# Shaping a nanobody against a PTS sugar transporter subunit

Our target is subunit IIB of a PTS sugar transporter from Bacillales, part of a bacterial system that phosphorylates sugars as it imports them. The site spans a beta strand, the helices flanking it and nearby loops.

Target sequence: MKILLCCAAGMSTSLLVRKLQSLVSKEKKGYVIQAMDQDSAEVHLKNFDVVLIGPQIRYTLPRLKKIGESYEIPVEVINPTDYGRNNVEAILAFAEQLFSKKQEKLD

Starting nanobody: EVQLVESGGGLVQAGGSLRLSCAASGFTVSSDLMGWYRQAPGKQRVVVASINSQGEPLYSNSVKGRFTISRDNAKNTVYLQMNSLKPEDTAVYYCAKYAGDIIDSSDKFVDYWGQGTQVTVSS

Computed backbone of the complex, before any changes:
Amino acid sequence: MKILLCCAAGMSTSLLVRKLQSLVSKEKKGYVIQAMDQDSAEVHLKNFDVVLIGPQIRYTLPRLKKIGESYEIPVEVINPTDYGRNNVEAILAFAEQLFSKKQEKLD
Amino acid sequence: EVQLVESGGGLVQAGGSLRLSCAASGFTVSSDLMGWYRQAPGKQRVVVASINSQGEPLYSNSVKGRFTISRDNAKNTVYLQMNSLKPEDTAVYYCAKYAGDIIDSSDKFVDYWGQGTQVTVSS
Repeated sequence: MKILLCCAAGMSTSLLVRKLQSLVSKEKKGYVIQAMDQDSAEVHLKNFDVVLIGPQIRYTLPRLKKIGESYEIPVEVINPTDYGRNNVEAILAFAEQLFSKKQEKLD
Repeated sequence: EVQLVESGGGLVQAGGSLRLSCAASGFTVSSDLMGWYRQAPGKQRVVVASINSQGEPLYSNSVKGRFTISRDNAKNTVYLQMNSLKPEDTAVYYCAKYAGDIIDSSDKFVDYWGQGTQVTVSS
């Protein structure tokens, strides 16, 4: 699974990305984690399986979700509490839930 | 001190291949997002490829399928294999080190640039 994290760029986002990558490695899941700003995400969204939007840029959801629908890629906003607390276990589980719902539809 | 030294540029005929190298010192290339940018005469410097800390590459649409970014962690070096070269690939190519593992539409999170290596593709 390839996860696109669409967030406002900054040092707190870099820490979140590093913690997610570390969790994926620890759990031996082989997931790819890549963070981007909204403009880069728009260009590269088609290369990912799930898109998670940081709550600070929630206003981008309608635009990015529309693009994701054309590629059958789920796009959702991260729970603000989980994002703010770097609850990477909850964020990863959220991504897995979205991916699983996509796979059920494709049956 | 962080340094990035590009090499492998030159003159090549259309359809040819080149491999660019970016030898890094002062940090570990696998710890950060690394990228290749290019600047054609009179144009903005634009990203052509990146490789993140997990080793995952991304490419611009103009080079996808023709260029391959890779790294050799033992040599602390990033490569750009350029195949099926076209005259429009003519540019100065720059190695870039980002401050973190985030791709941004601007280059404001690029920490360090190399000096660049010229690639010229003749018709």

Every complex here is a computer model, and every binding outcome is a prediction drawn from such models. Residues are numbered sequentially along each chain, not by an antibody scheme.

At the start, the nanobody's CDR1 loop meets target Arg18, and CDR2 reaches target Lys2, Gln21 and the stretch from Tyr31 to Gln34. CDR3 pairs its backbone with target Ala35 and Asp37. We compare each variant with the reference, the best design so far.

## 1. Asp104 to Arg, Phe109 to Met

We begin in CDR3, where binder Asp104 sits near the like charge of target Asp37, and Phe109 rests against target Ala9. With Arg and Met in their places, predicted binding is reduced, so the starting design remains the reference. The model finds no reliable pose, leaving no contacts to explain the result or separate the swaps.

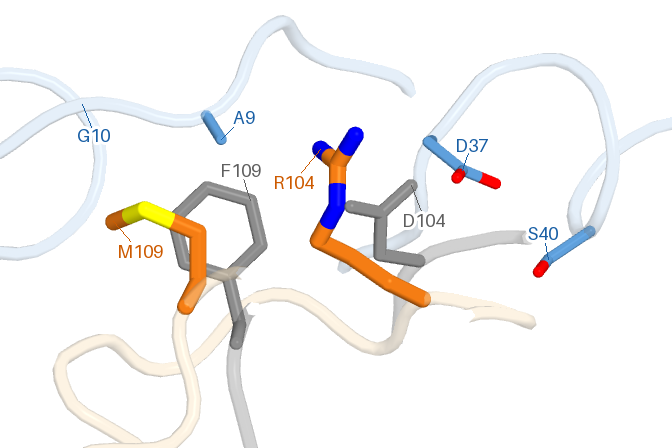
Asp104 to Arg and Phe109 to Met near target Ala9 and Asp37, with old side chains gray, new ones orange and target residues blue. Dashes in these pictures mark polar contacts in a single prediction; the discussion ignores those that don't recur across predictions.

## 2. Ser53 to Asn, Asp104 to Ser

Binder Ser53, in CDR2, hydrogen-bonds to target Gln21. It becomes Asn, while Asp104, beside target Asp37, becomes Ser. Predicted binding is improved, and both swaps enter the reference.

Asn53 keeps the bond to Gln21, and Ser104 forms one to Asp37. Binder Asp101 also trades its bond to target Gln21 for a salt bridge with Arg18. Replacing repulsion with a hydrogen bond is a plausible reason, though either swap may contribute.

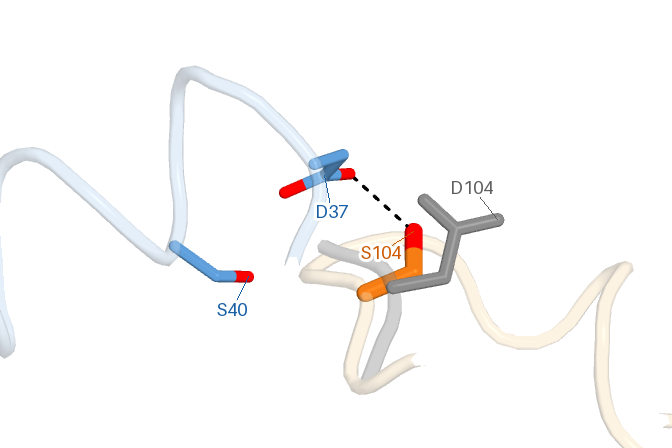
Asp104 to Ser, beside target Asp37 and Ser40.

## 3. Asn52 to Gln

In CDR2, Asn52 hydrogen-bonds to target Gln34. Gln offers the same amide, one carbon farther out. This swap is predicted to be very harmful. Gln52 only grazes target Gln21 and Gln34, and its neighbours Asn53 and Gln54 lose bonds to target Gln21 and Tyr31. The extra length apparently unsettles this stretch of the loop.

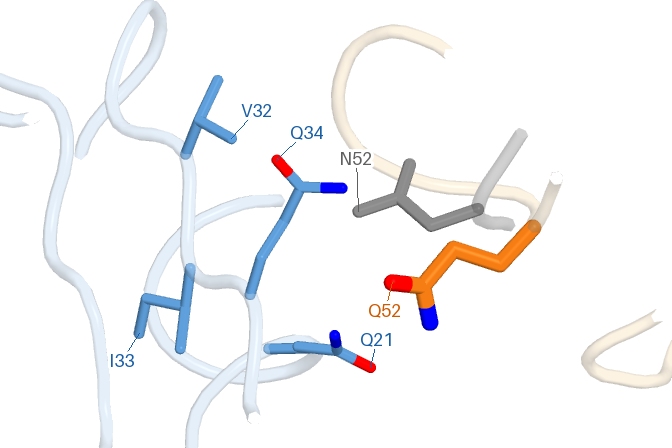
Asn52 to Gln, with target Gln21, Val32, Ile33 and Gln34.

## 4. Asn53 to Gln, Leu58 to Tyr

Here we lengthen binder Asn53, the partner of target Gln21, and put an aromatic ring in place of CDR2's Leu58, which lies against target Met36 and His44. Predicted binding is reduced.

Tyr58 adds contacts with target Gln34 and Phe48, but Gln53 hardly reaches Gln21, and binder Lys64 ends up near the like charge of target Lys46. These costs may outweigh the broader packing, but we cannot judge the ring separately.

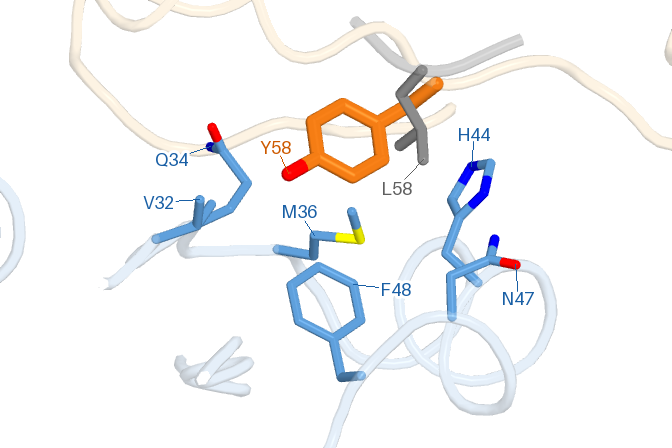
Leu58 to Tyr, among target Gln34, Met36, His44 and Phe48.

## 5. Asp101 to Ile, Ser105 to Phe

Two polar CDR3 residues turn hydrophobic. Asp101 touches target Val17 and forms a salt bridge with Arg18, while Ser105 bonds through its backbone to target Ser40. Together the swaps are predicted to be harmful.

Ile101 gives up the salt bridge but lies against target Ser14, Val17 and Arg18. Phe105 meets target Asp39, Ser40 and Val43. Covering that partly polar patch with a ring could be costly, although the contacts do not settle the cause.

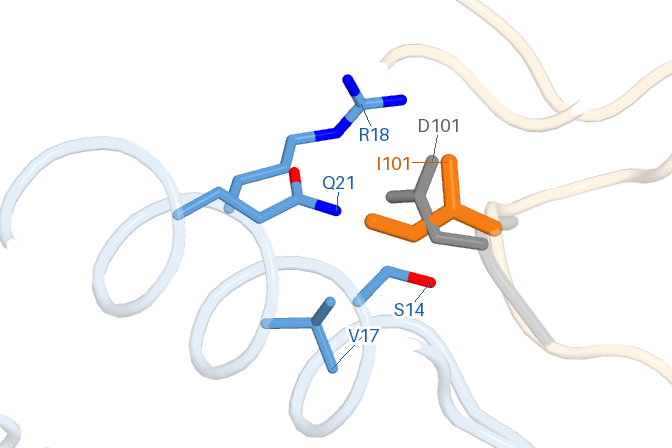
Asp101 to Ile, facing target Ser14, Val17, Arg18 and Gln21.

## 6. Asp101 to Phe

Now binder Asp101 changes alone, exchanging the charge that pairs with target Arg18 for a ring. Predicted binding is essentially unchanged, and the reference keeps Asp. Phe101 covers target Ser14, Val17 and Arg18, while its backbone keeps a bond to Gln34 and adds one to Ser14. These contacts seem to make up for the missing salt bridge.

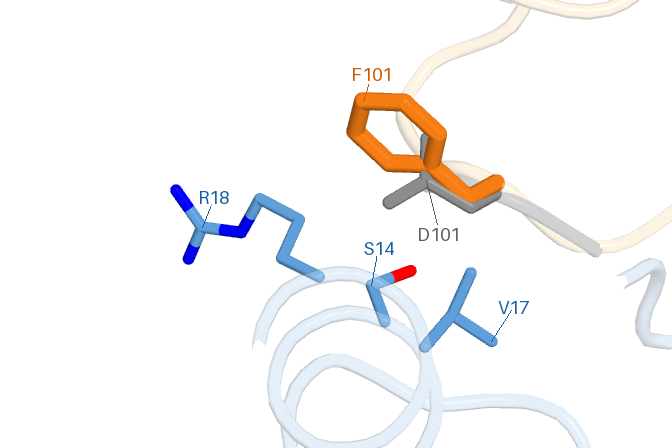
Asp101 to Phe, alongside target Ser14, Val17 and Arg18.

## 7. Asn53 to Ser, Ser104 to Glu

Binder Asn53 and Ser104 hydrogen-bond to target Gln21 and Asp37, respectively. We return the first to Ser and make the second Glu. Predicted binding is sharply reduced.

Ser53 still bonds to Gln21, whereas Glu104 presses a negative charge against Asp37. Repulsion is the likelier explanation, and it agrees with variant 2, although position 53 changes in both comparisons.

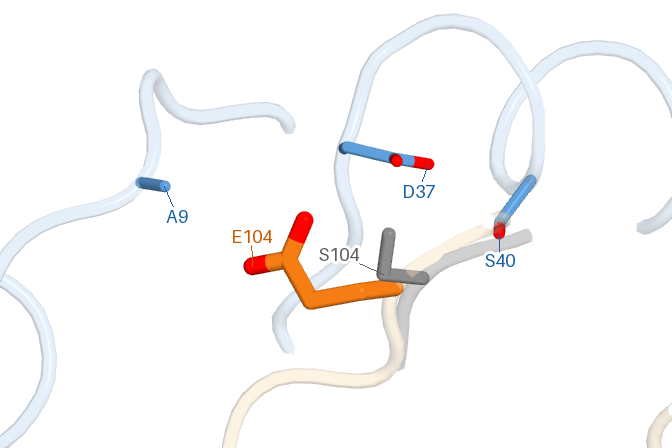
Ser104 to Glu, with target Ala9, Asp37 and Ser40.

## 8. Glu56 to Asp, Tyr59 to Phe

In CDR2, Glu56 forms a salt bridge with target Lys2 and leans on Val32, while Tyr59 just brushes target His44. One swap removes a carbon, the other a hydroxyl. The pair is predicted to be very harmful. No dependable pose emerges, so the idea that Asp is too short for Lys2 is only a guess here.

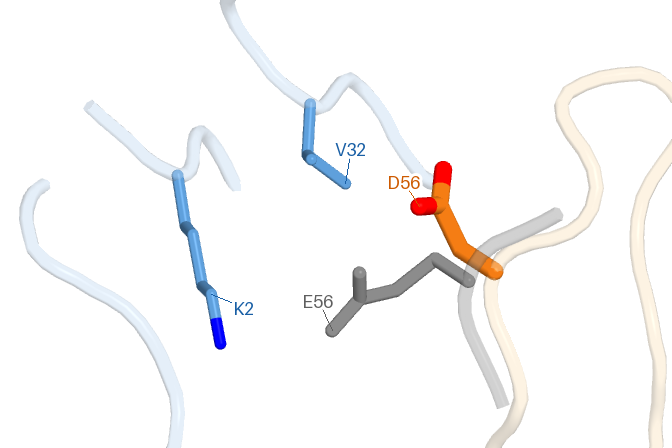
Glu56 to Asp, near target Lys2 and Val32.

## 9. Glu56 to Asp, Gly100 to Leu

This variant also shortens binder Glu56, the partner of target Lys2, and adds a side chain at CDR3's Gly100, which scarcely meets target Ser14. Predicted binding is greatly reduced.

Asp56 still touches target Val32, but the salt bridge is gone. Leu100 contacts target Gly10, Met11 and Ser14, while binder Asp101 loses its hold on target Val17 and Gln34. Both lost reach and crowding in CDR3 could matter.

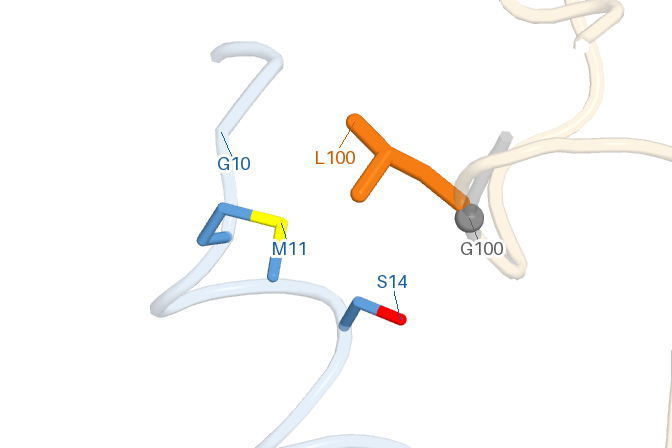
Gly100 to Leu, beside target Gly10, Met11 and Ser14.

## 10. Asn52 to His

We return to binder Asn52 and its hydrogen bond with target Gln34. His can also form hydrogen bonds, from a ring. The swap is predicted to be strongly harmful, and the model cannot place the nanobody with confidence. Taken with the Gln variant, this suggests that the position has little room for anything larger than Asn.

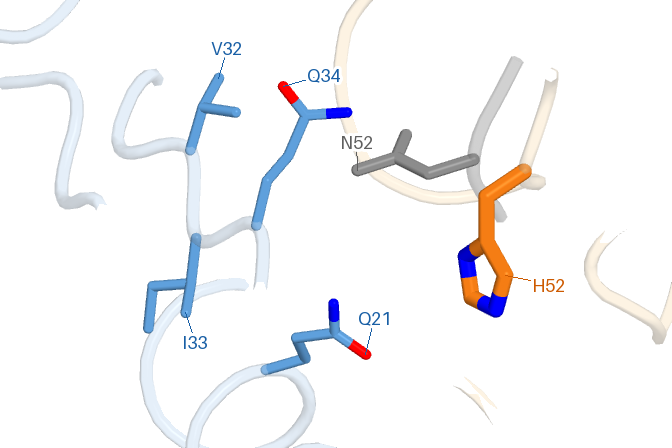
Asn52 to His, with target Gln21, Val32, Ile33 and Gln34.

## 11. Leu58 to Asp

Binder Leu58 sits against target Met36 and His44. Asp is similarly branched, but charged. With this single swap, predicted binding is greatly reduced. We have no trustworthy pose to inspect, but a carboxylate beside Met36 would probably sacrifice hydrophobic packing and pay a price for shedding water.

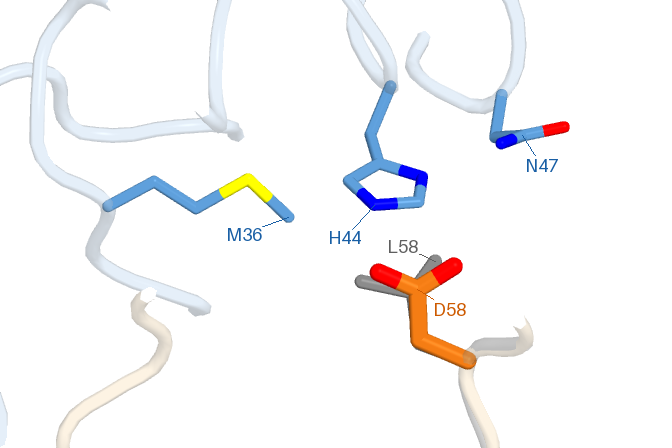
Leu58 to Asp, laid onto the reference's pose, with target Met36, His44 and Asn47.

## 12. Asp32 to Asn

In CDR1, Asp32 makes only glancing contact with target Arg18 in the current reference. Asn keeps its size and removes its charge. The swap is predicted to be helpful, and we carry it forward.

Asn32 has no lasting contact with the target, so the contacts do not explain the gain. Perhaps, with binder Asp101 already pairing with Arg18, a second acid nearby costs more than it returns.

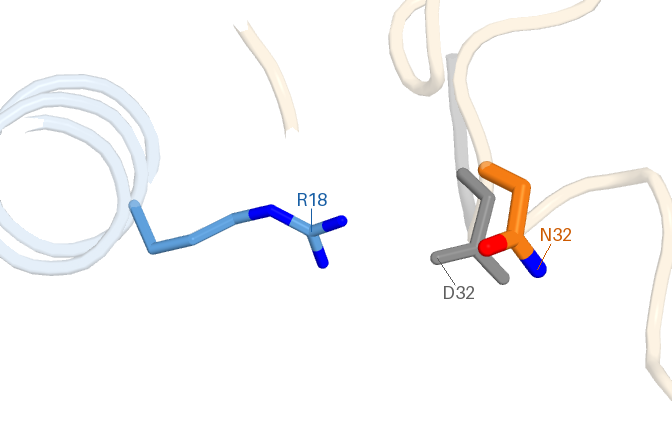
Asp32 to Asn, near target Arg18.

## 13. Ser31 to Asp, Leu58 to Phe

Ser31, in CDR1, bonds through its backbone to target Arg18, and binder Leu58 touches target Met36 and His44. They become Asp and Phe. Predicted binding is improved, making this variant the reference.

Asp31 keeps the backbone bond, and Phe58 settles against target Gln34, Met36 and Phe48. The ring plausibly fills this largely hydrophobic patch better, though a negative charge near Arg18 may also help.

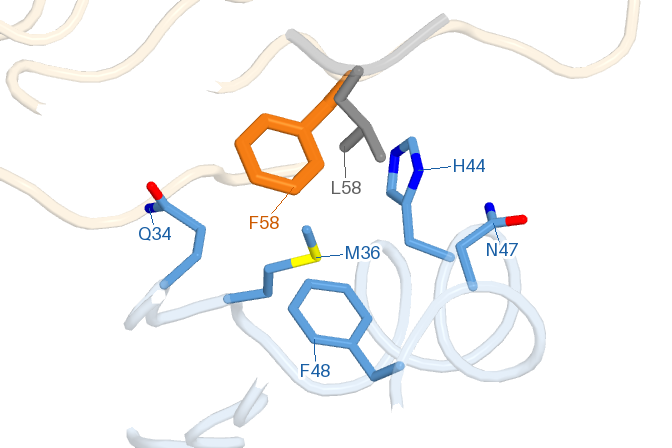
Leu58 to Phe, among target Gln34, Met36, His44 and Phe48.

## 14. Phe58 to Gln, Gly100 to Thr

Next, binder Phe58, lying on target Gln34, Met36 and Phe48, becomes an amide. Gly100, barely in reach of target Ser14, becomes Thr. The combination is predicted to be harmful.

Gln58 retains Met36 and Phe48 and bonds to target Asn47, but loses Gln34. Thr100 only skims the target. The new bond may not repay the loss of the ring, or CDR3 may need glycine's flexibility.

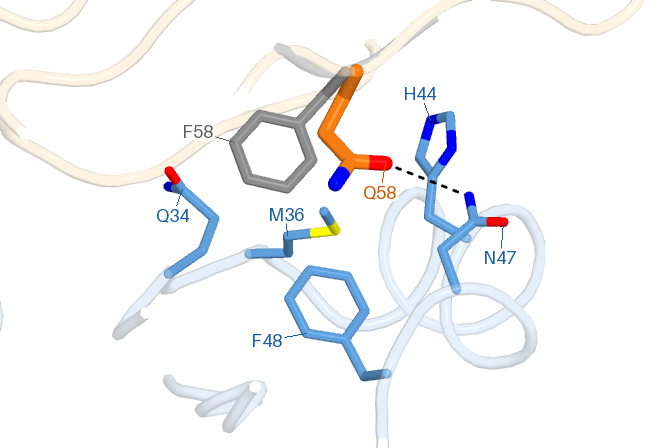
Phe58 to Gln, with target Gln34, Met36, Asn47 and Phe48.

## 15. Ser104 to Thr, Phe109 to Ile

Binder Ser104 hydrogen-bonds to target Asp37, and Phe109 rests on target Ala9. Both replacements branch close to the backbone. Predicted binding is reduced. Thr104 touches Asp37 without bonding to it, Ile109 hardly reaches Ala9, and binder Gln54 loses its bond to target Gln21. Any of these losses could contribute.

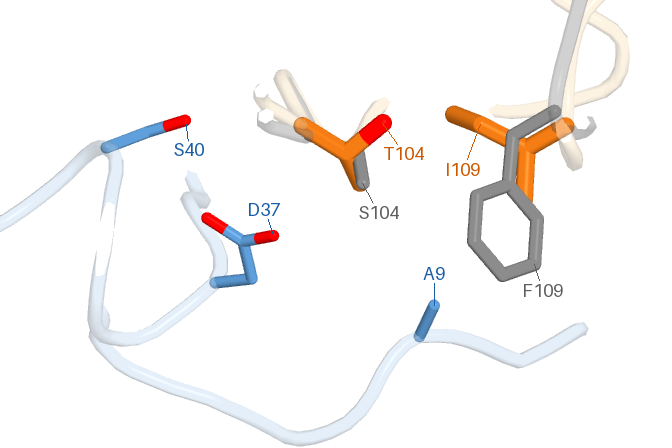
Ser104 to Thr and Phe109 to Ile, near target Ala9, Asp37 and Ser40.

## 16. Phe58 to Leu, Asp101 to Asn

Binder Phe58, on target Gln34, Met36 and Phe48, goes back to Leu, and Asp101, paired with target Arg18, becomes neutral. These swaps are predicted to be harmful.

Leu58 touches target Met36, His44 and Asn47, leaving Gln34 and Phe48. Asn101 keeps its contacts with target Val17 and Gln34, but loses the salt bridge without the broad packing Phe offered there. Either change could account for the decline.

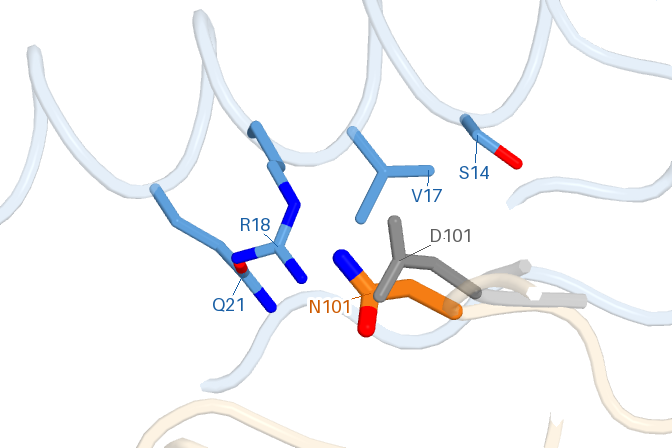
Asp101 to Asn, facing target Ser14, Val17, Arg18 and Gln21.

## 17. Gln54 to Asn, Asp101 to Asn

In CDR2, Gln54 hydrogen-bonds to target Gln21 and to the backbone of Tyr31 and Ile33. We shorten it and again neutralize binder Asp101, the partner of target Arg18. Predicted binding is sharply reduced.

Asn54 makes no stable target contact, Asn101 lacks the salt bridge, and binder Asp31 and Asn53 lose their bonds to target Arg18 and Gln21. The larger drop than in variant 16 points toward position 54, without isolating it.

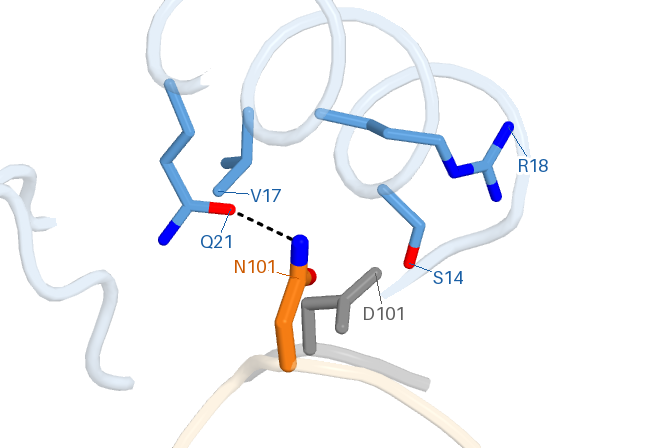
Asp101 to Asn, shown with target Ser14, Val17, Arg18 and Gln21.

## What this target wants from a binder

The best design is variant 13, whose predicted binding is greatly improved over the start, with a confidently modelled interface. It carries Ser31 to Asp, Asp32 to Asn, Ser53 to Asn, Leu58 to Phe and Asp104 to Ser.

Final nanobody: EVQLVESGGGLVQAGGSLRLSCAASGFTVSDNLMGWYRQAPGKQRVVVASINNQGEPFYSNSVKGRFTISRDNAKNTVYLQMNSLKPEDTAVYYCAKYAGDIISSSDKFVDYWGQGTQVTVSS

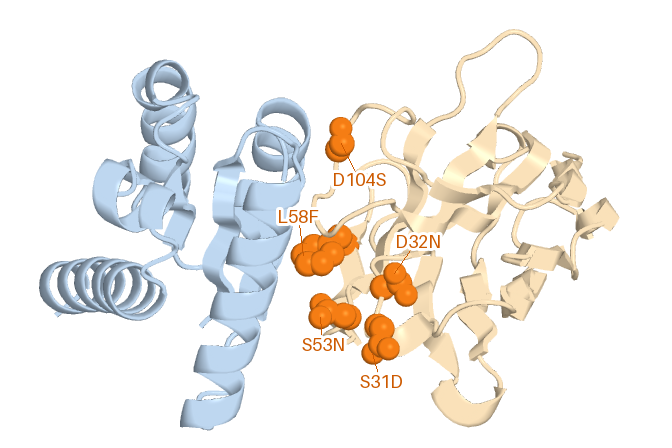
The whole final complex, with the target pale blue, the binder pale orange and side chains that differ from the start as orange spheres.

In CDR2, the predictions favor polar side chains of particular lengths: Asn52 for target Gln34, Asn53 for Gln21, Gln54 for the backbone of Tyr31 and Ile33, and Glu56 for Lys2. Beside them, they favor a hydrophobic residue at binder position 58, with Phe covering target Met36 and Phe48. In CDR1, they favor neutral Asn32, next to the backbone bond from Asp31 to target Arg18.

In CDR3, Ile102 and Ile103, never varied here, pack around target Met36, and Ile103 pairs with the target's backbone. The favored design keeps Gly100, offers target Asp37 the small hydroxyl of Ser104, and lays Phe109 on target Ala9. Binder position 101 accepts either an acid that pairs with target Arg18 or a ring that packs against it.

The predictions argue most directly against larger residues at binder position 52 and an acid at 58. From paired swaps, and so less certainly, they also favor avoiding shorter side chains at 54 and 56, bulk at 100, and any negative charge facing target Asp37.